The target is a MarR-family DNA-binding transcriptional regulator from Rhodococcus.

Target sequence: MSLPSSNRGLPLNQMLELNTQLRIAYRRLSRSIDTALRKHGLTFAKYEVLAVLVDSDEPVTLVPLSDYLRRHWTTTSATVDRLEHQGMAARRPNPANRRQVLIDVTQGGRAAHARATSALRSLAEGVDAPYPADRSPGDPKFGPDPVLVQALTLAENHDQGLGLFNDPAARMSCATTRQTVECGGDLIEEENSP

Starting binder: MSELVRGSEQVEVMELRSSDGRYRLVAYVFRRPNGSYRVLIALAVDGRVAKAAVMDFFSQAQASLFLDELARGLEENFPPPLEERRRVRA

Here is the predicted structure of the unmutated complex.
């Protein structure tokens, strides 16, 4: 009786090592970001709040701000409190709804955000991996790529994508608004940073 | 077009390969309509994607820094080591 044709298993060691390196890269990025932001009196949580306030054309209230950041409103409120203490944000009553509080960025907050954004851009330029030079006119920078098509299909397949993205390690590295939570940072700990 | 990247513009790609030609990691960076940057990371084995991961960042600089750290870790630790072959930024 012949053995059935062996089916090579998934490359489990390579997949696990990729997960490990994704987590390590995110933690190293977080440390670099925190170092750069500390020079400007900010944590990443504070910077995220300032970024939303600076980019907003309209006054912001706590619940929509919290929903955008994918954080509990008490956590977001504590971050706003710390920004107020630093003179970077201010709460004021909504004249159209006295039970509602509006959150504004101050001029100091705008200045801090601008300096921090510049510092974060400079981090990319200081890394040893050089970026490619400007490309010739007419060269396609991003041509068709079968790997991209396969990757999008895999990520959108709920059963396969769910397994990959909902694995605790994969989910820690894949969520948009959950990156600070998924990379081992305690969201409460980040909210308590001075 | 995939919902993950609907309305987005690809702005960066990084490709790593193993010396034995079997493993390929490709990271794609997309600027989304809401101003955030989505990174799609794919590990291909013998030409077929075996794993994909998606994450989002506030800026392209953050995404690029993440990819630099990831590339360094994979070059040192992935069995067998991956080596950067291509990096393109718009």
């Amino acid at each position: 009786m012949s053995l059935p044709s062996s089916n090579r298993g998934l490359p489990l060691n390579q997949m696990l090592e990729l997960n490990t390196q994704l987590r390590i890269a995110y933690r190293r990025l977080s440390r670099s970001i925190d170092t750069a932001l500390r020079k400007h009196g900010l944590t990443f949580a504070k910077y995220e709040v300032l970024a939303v306030l600076v980019d907003s054309d309209e006054p912001v209230t706590l619940v929509p701000l919290s929903d955008y950041l994918r954080r509990h409103w008490t956590t977001t409120s504590a971050t706003v409190d710390r920004l107020e203490h630093q003179g970077m944000a201010a709460r004021r009553p909504n004249p159209a709804n006295r039970r509602q509080v509006l959150i504004d960025v101050t001029q100091g907050g705008r200045a801090a955000h601008a300096r921090a954004t510049s510092a974060l851009r400079s981090l990319a330029e200081g890394v040893d991996a050089p970026y490619p030079a400007d490309r010739s006119p007419g060269d396609p920078k991003f041509g068709p790529d079968p790997v991209l098509v396969q990757a999008l299909t895999l990520a959108e397949n709920h059963d396969q994508g769910l397994g990959l993205f909902n694995d605790p390690a994969a989910r820690m590295s894949c969520a948009t608004t959950r990156q600070t939570v998924e990379c081992g940072g305690d969201l409460i700990e980040e909210e308590n940073s001075p | 077009m995939s919902e993950l990247v609907r309305g987005s513009e690809q702005v960066e790609v990084m490709e790593l390969r193993s010396s034995d030609g079997r493993y390929r990691l490709v990271a794609y960076v997309f600027r989304r309509p809401n101003g955030s940057y989505r990174v799609l990371i794919a590990l291909a084995v013998d030409g077929r994607v075996a794993k994909a991961a998606v994450m989002d960042f506030f800026s392209q600089a953050q995404a690029s820094l993440f990819l630099d750290e990831l590339a360094r870790g994979l070059e040192e630790n992935f069995p067998p080591p991956l080596e950067e072959r291509r990096r393109v930024r718009a």

All structures and binding effects here are computed, and would need confirming by experiment.

## Variant 1

With phenylalanine in place of Leu40 and asparagine in place of Glu69, computed binding holds level. The larger strand residue keeps the target's Ala151 and Leu152 and adds Leu148, while helix position 69 gives up its salt bridge to target Arg28. Gain and loss may cancel, or both may be minor. The starting design remains the incumbent.

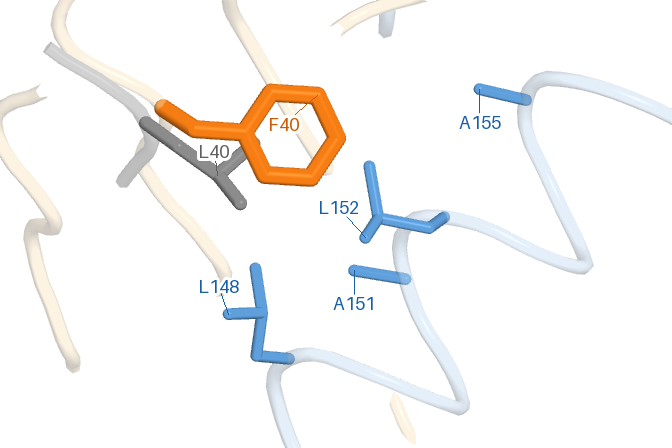
Phenylalanine in place of Leu40 near Leu148, Ala151 and Leu152, with the old side chain gray, the new one orange and target residues blue. In every panel, a dashed line is a polar contact in that particular model; the discussion ignores those that don't recur across predictions.

## Variant 2

Phenylalanine in place of Lys51 and glycine in place of Pro79 send computed binding sharply down. The ring keeps the target's Met15 and Leu18 but cannot make lysine's hydrogen bond to Asn19. Glycine loses the loop's hold on target Gln14 and Glu17, and the binder shifts. Either edit could be responsible, and both are dropped.

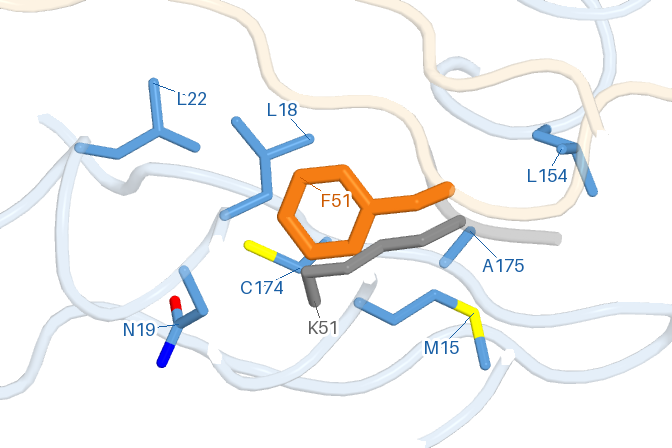
Phenylalanine in place of Lys51, with target Met15, Leu18, Asn19 and Leu22.

## Variant 3

Given glutamate in place of both Gly47 and Phe66, the modelled interface deteriorates badly. No reliable pose emerges, so there are no new contacts to read. In the incumbent, which stays, loop residue Gly47 only grazes the target, whereas Phe66 lies against target Leu22, Ala25 and Tyr26. A charge on that hydrophobic surface is the likelier culprit.

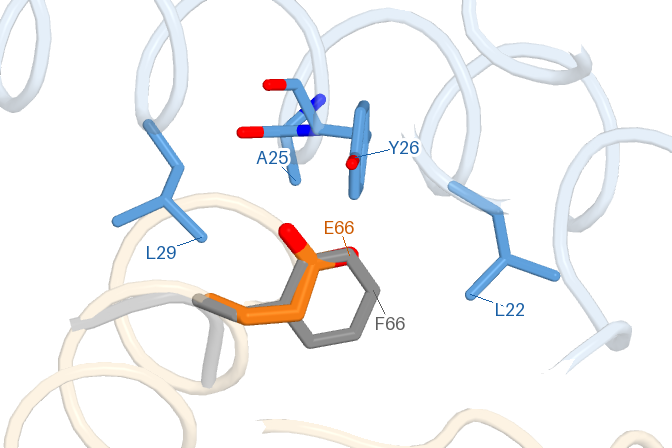
Glutamate in place of Phe66, laid onto the earlier pose beside target Leu22, Ala25, Tyr26 and Leu29.

## Variant 4

With phenylalanine in place of Ser59 and asparagine in place of Asp68, computed binding goes up. Serine had no lasting contact, but the ring reaches from its loop to target Leu120, plausibly burying hydrophobic surface. Asn68 still rests on target Val127, now without a charge. Binder Ala52 and Val54 also gain backbone hydrogen bonds to target Ala175 and Ser173. Credit cannot be divided, and both edits enter the new incumbent.

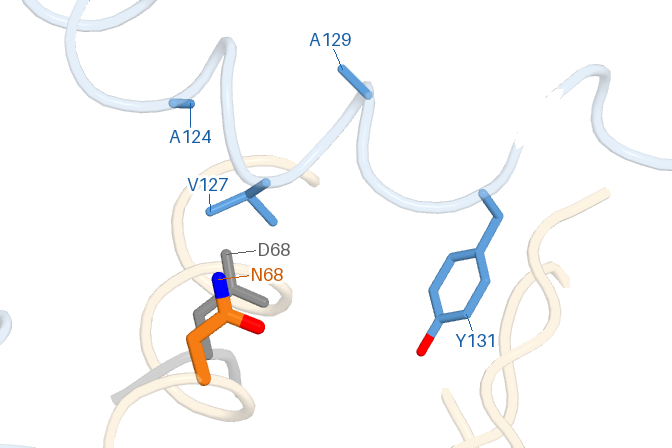
Asparagine in place of Asp68, near target Ala124, Val127 and Tyr131.

## Variant 5

Tyrosine in place of Lys51 and valine in place of Pro79 leave computed binding about the same. Tyrosine extends this strand position's reach to target Leu22, Phe165, Cys174 and Thr176, and hydrogen bonds to Asn19. Valine keeps the backbone bond to target Gln14 but loses proline's packing. The wider contact brings no net advantage, so neither edit is kept.

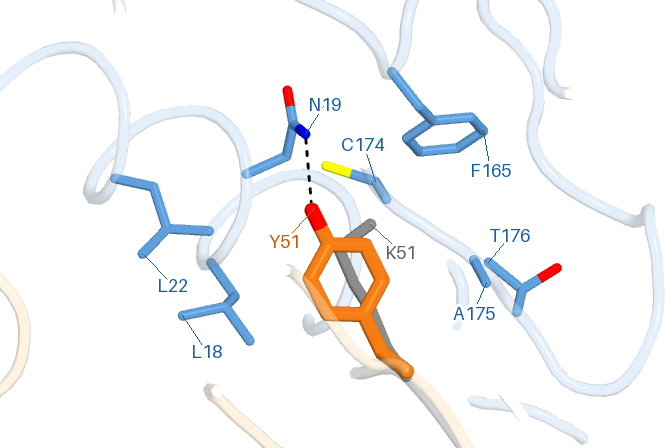
Tyrosine in place of Lys51, among target Leu18, Asn19, Phe165 and Cys174.

## Variant 6

On putting valine in place of Lys51 and leucine in place of Asn77, computed binding goes down. Valine keeps target Met15 but seems too short for Leu18, and helix position 77 lets go of target Gln21. The binder shifts, perhaps for want of both supports, and the incumbent stands.

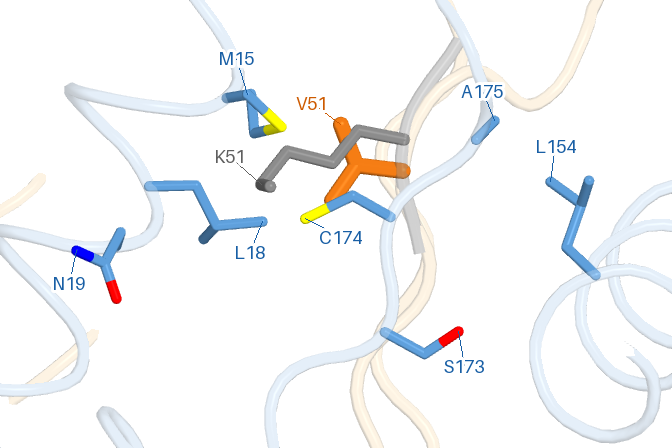
Valine in place of Lys51, with target Met15, Leu18 and Asn19.

## Variant 7

Asparagine in place of Leu43 and methionine in place of Leu70 make the modelled interface deteriorate greatly. Leu43 sat on the target's Gln14 and Met15, where the polar replacement scarcely engages. Methionine keeps target Leu22 but trades Gln21 for Ala25 as the pose moves. Lost nonpolar packing on this target helix may explain the rejection.

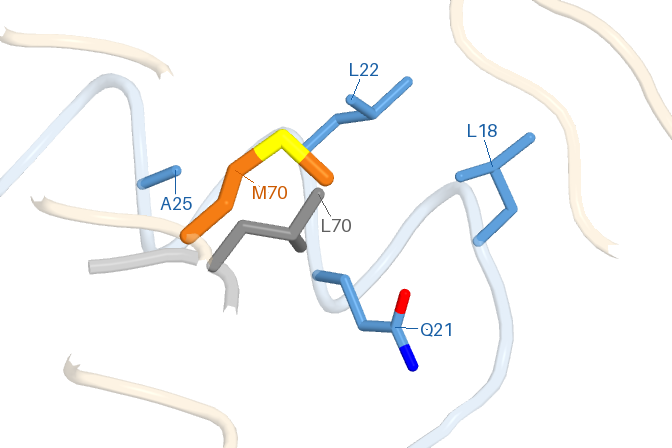
Methionine in place of Leu70, beside target Leu18, Gln21, Leu22 and Ala25.

## Variant 8

With tyrosine in place of Lys51 again, now alongside isoleucine in place of Val54, computed binding hardly moves. Tyrosine retains target Met15 and Leu18 and again bonds to Asn19. Position 54 loses its backbone bond to target Ser173, at no evident net cost. The incumbent is unchanged.

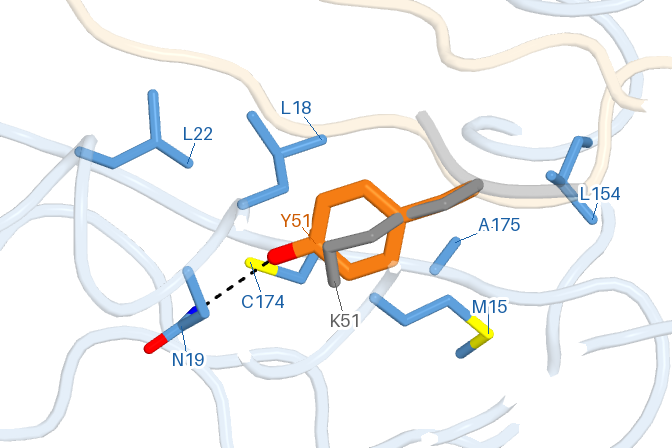
Tyrosine in place of Lys51, near target Met15, Leu18, Asn19 and Cys174.

## Variant 9

Lysine in place of Phe78 and valine in place of Glu84 bring computed binding down. The loop's ring had covered target Gln14 and Glu17, and the glutamate had hydrogen bonded to target Tyr131. Neither replacement finds a stable partner in the shifted pose, and both are discarded. Variant 8 lost the Tyr131 bond harmlessly, which points tentatively to the ring.

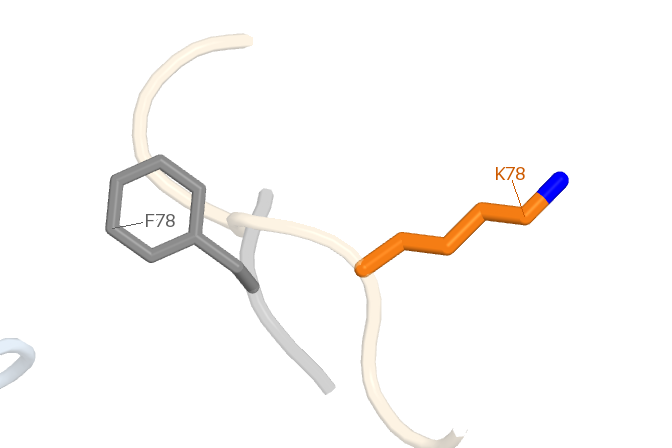
Lysine in place of Phe78, with the old binder laid onto the new pose and no target residue near enough to draw.

## Variant 10

With serine in place of Ala53 and alanine in place of Arg72, the modelled interface neither improves nor deteriorates. Serine loses alanine's contact with target Cys174, and the neighbouring backbone bonds go too. Shortening helix residue 72 removes a positive charge near target Arg28, which might compensate. The incumbent stays.

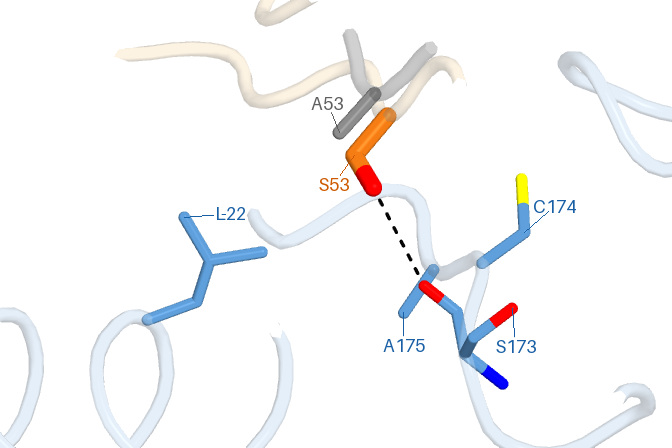
Serine in place of Ala53, near target Leu22, Ser173, Cys174 and Ala175.

## Variant 11

Leucine in place of Phe58 and isoleucine in place of Ala90 leave computed binding steady. Leucine lies against target Glu48 as the ring did, and neither can complement its charge. The binder's last residue leaves target Phe142, apparently a dispensable contact. Neither edit carries forward.

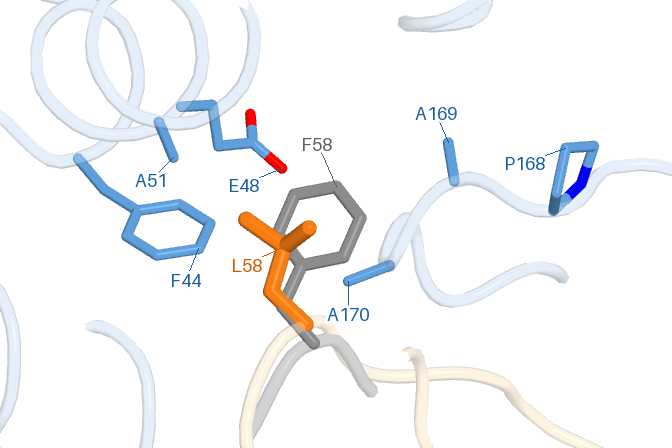
Leucine in place of Phe58, with target Phe44, Glu48 and Ala51.

## Variant 12

For asparagine in place of Arg24 and lysine in place of Arg48, computed binding is essentially unchanged. Old and new strand residues alike only brush the target, around Val147 and Gln150 respectively, so they probably contribute little. The pose shifts and again sheds the backbone bonds to target Ser173 and Ala175. The incumbent remains.

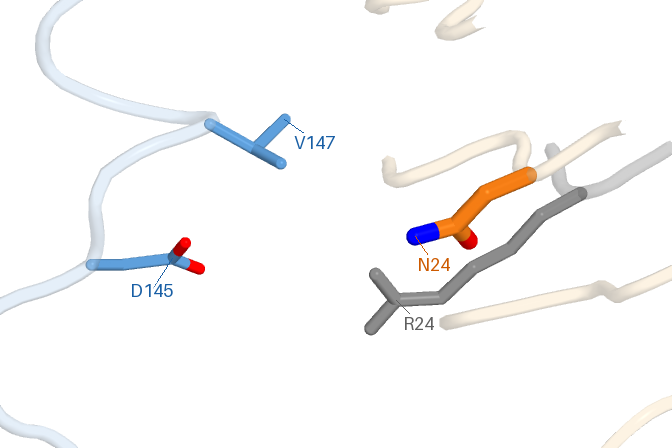
Asparagine in place of Arg24, near target Asp145 and Val147.

## Variant 13

Glutamate in place of Lys51 and tyrosine in place of Arg72 keep computed binding level. Glutamate still contacts target Met15 and Leu18 and bonds to Asn19, suggesting that reach and a polar tip matter more here than charge. Tyrosine removes the like charge beside target Arg28, again without net benefit. Both are set aside.

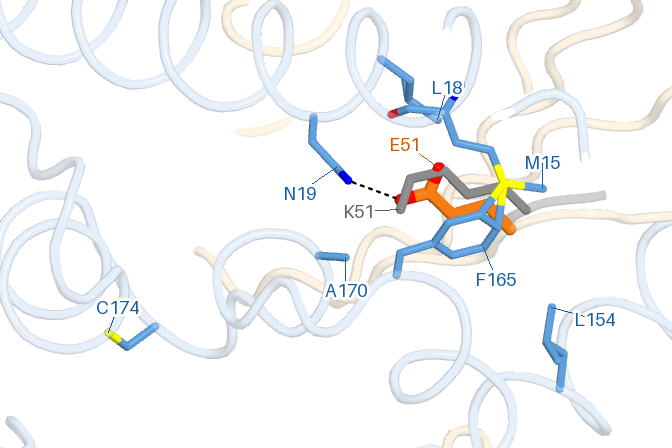
Glutamate in place of Lys51, with target Met15, Leu18 and Asn19.

## Variant 14

With arginine in place of Phe58 and valine in place of Pro79, the modelled interface improves greatly. Arginine forms a salt bridge with target Glu48 and touches Leu69, while the binder's neighbouring Phe59 gains target Glu48 and Ala51. Valine keeps only the backbone bond to target Gln14, as in variant 5, where there was no net gain. Arginine is therefore the likelier cause, though it is not tested alone. This becomes the incumbent.

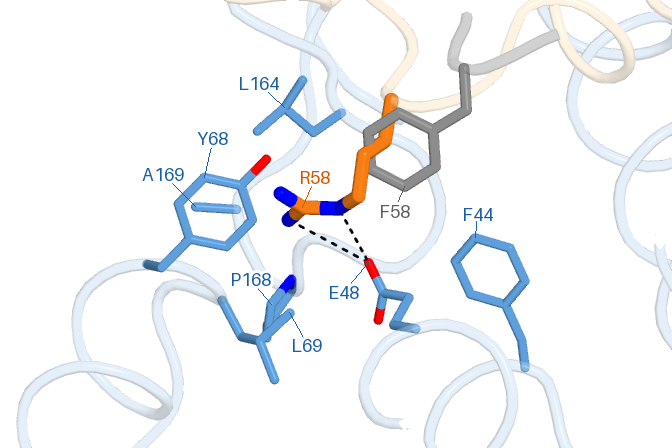
Arginine in place of Phe58, among target Phe44, Glu48, Tyr68 and Leu69.

## Variant 15

Phenylalanine in place of Arg58 and serine in place of Asn68 drive computed binding far down. The salt bridge vanishes, the pose shifts, and binder Phe59 leaves target Phe44, Glu48 and Ala51. Serine keeps target Val127 but lacks the hydrogen bond that the incumbent's asparagine makes to the backbone of target Ala124. The loss supports a role for arginine, though serine may share the blame. Both edits are rejected.

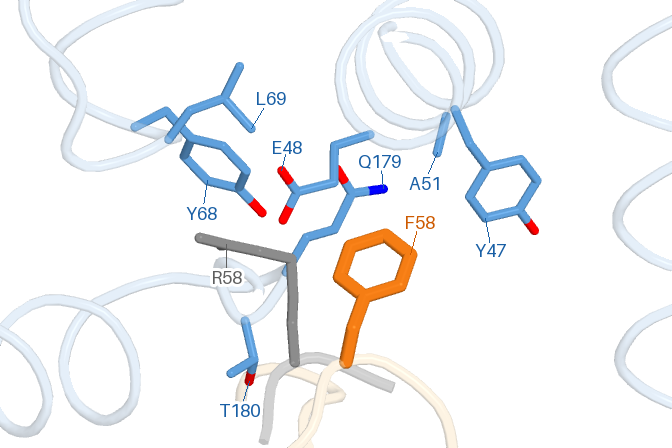
Phenylalanine in place of Arg58, near target Tyr47, Glu48 and Leu69.

## Variant 16

With threonine in place of Asp56 and isoleucine in place of Asn68, the modelled interface deteriorates. Strand position 56, previously marginal, gains a backbone bond to target Arg171. Isoleucine suits target Val127, but its side chain cannot bond to Ala124. That loss may matter, as may the shift that loosens binder Arg58 from target Glu48. The incumbent holds.

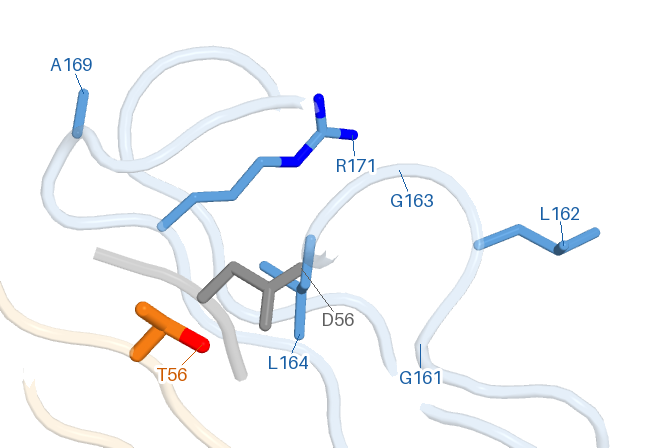
Threonine in place of Asp56, beside target Gly161, Leu164 and Arg171.

## Variant 17

Serine in place of Leu4 and aspartate in place of Phe59 take computed binding steeply down. Leu4 had covered the target's Leu152, Ala155 and Glu156, and Phe59 its Phe44, Tyr47, Glu48 and Ala51. The small polar replacements hardly reach either patch, and the binder moves. Aspartate may also be repelled by target Glu48. Neither edit is kept.

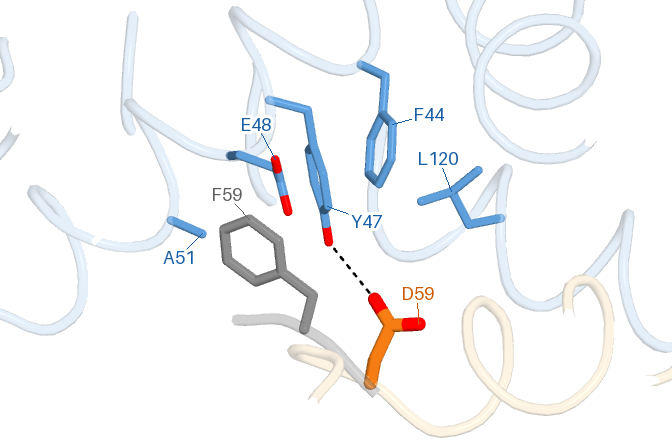
Aspartate in place of Phe59, with target Phe44, Tyr47, Glu48 and Ala51.

## What the target wants

The best design is variant 14, carrying Arg58, Phe59, Asn68 and Val79. Its modelled interface is confident and much improved over the start.

Final binder: MSELVRGSEQVEVMELRSSDGRYRLVAYVFRRPNGSYRVLIALAVDGRVAKAAVMDFRFQAQASLFLNELARGLEENFVPPLEERRRVRA

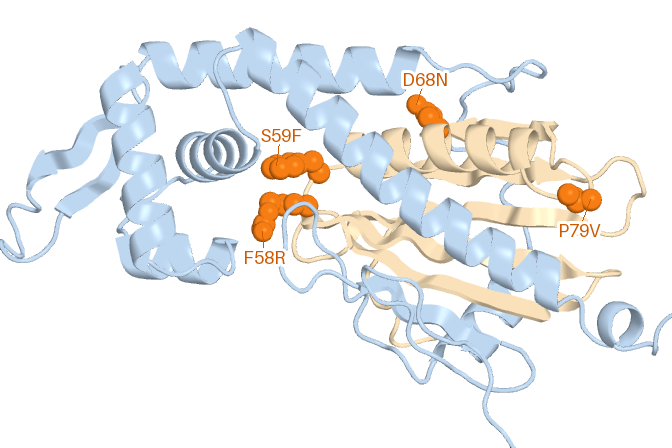
The final complex, with the target pale blue, the binder pale orange and side chains differing from the start as orange spheres.

Since edits came in pairs, individual preferences remain inferences. The predictions favor arginine at binder position 58, opposite target Glu48, and an aromatic ring at 59 against target Phe44, Tyr47 and Ala51. They favor asparagine at 68, able to bond to the backbone of target Ala124, and a long side chain with a polar tip at 51, reaching target Leu18 and Asn19.

Hydrophobic binder residues carry much of the rest: Leu43, Phe66, Leu70 and Phe78 along the target helix from Gln14 to Leu29, and Leu4 and Leu40 around target Leu152. Binder positions 24, 48, 72 and 90 appear tolerant. The models argue against putting charged or small polar groups where these hydrophobic residues sit, and against counting on extra contacts that unseat existing ones.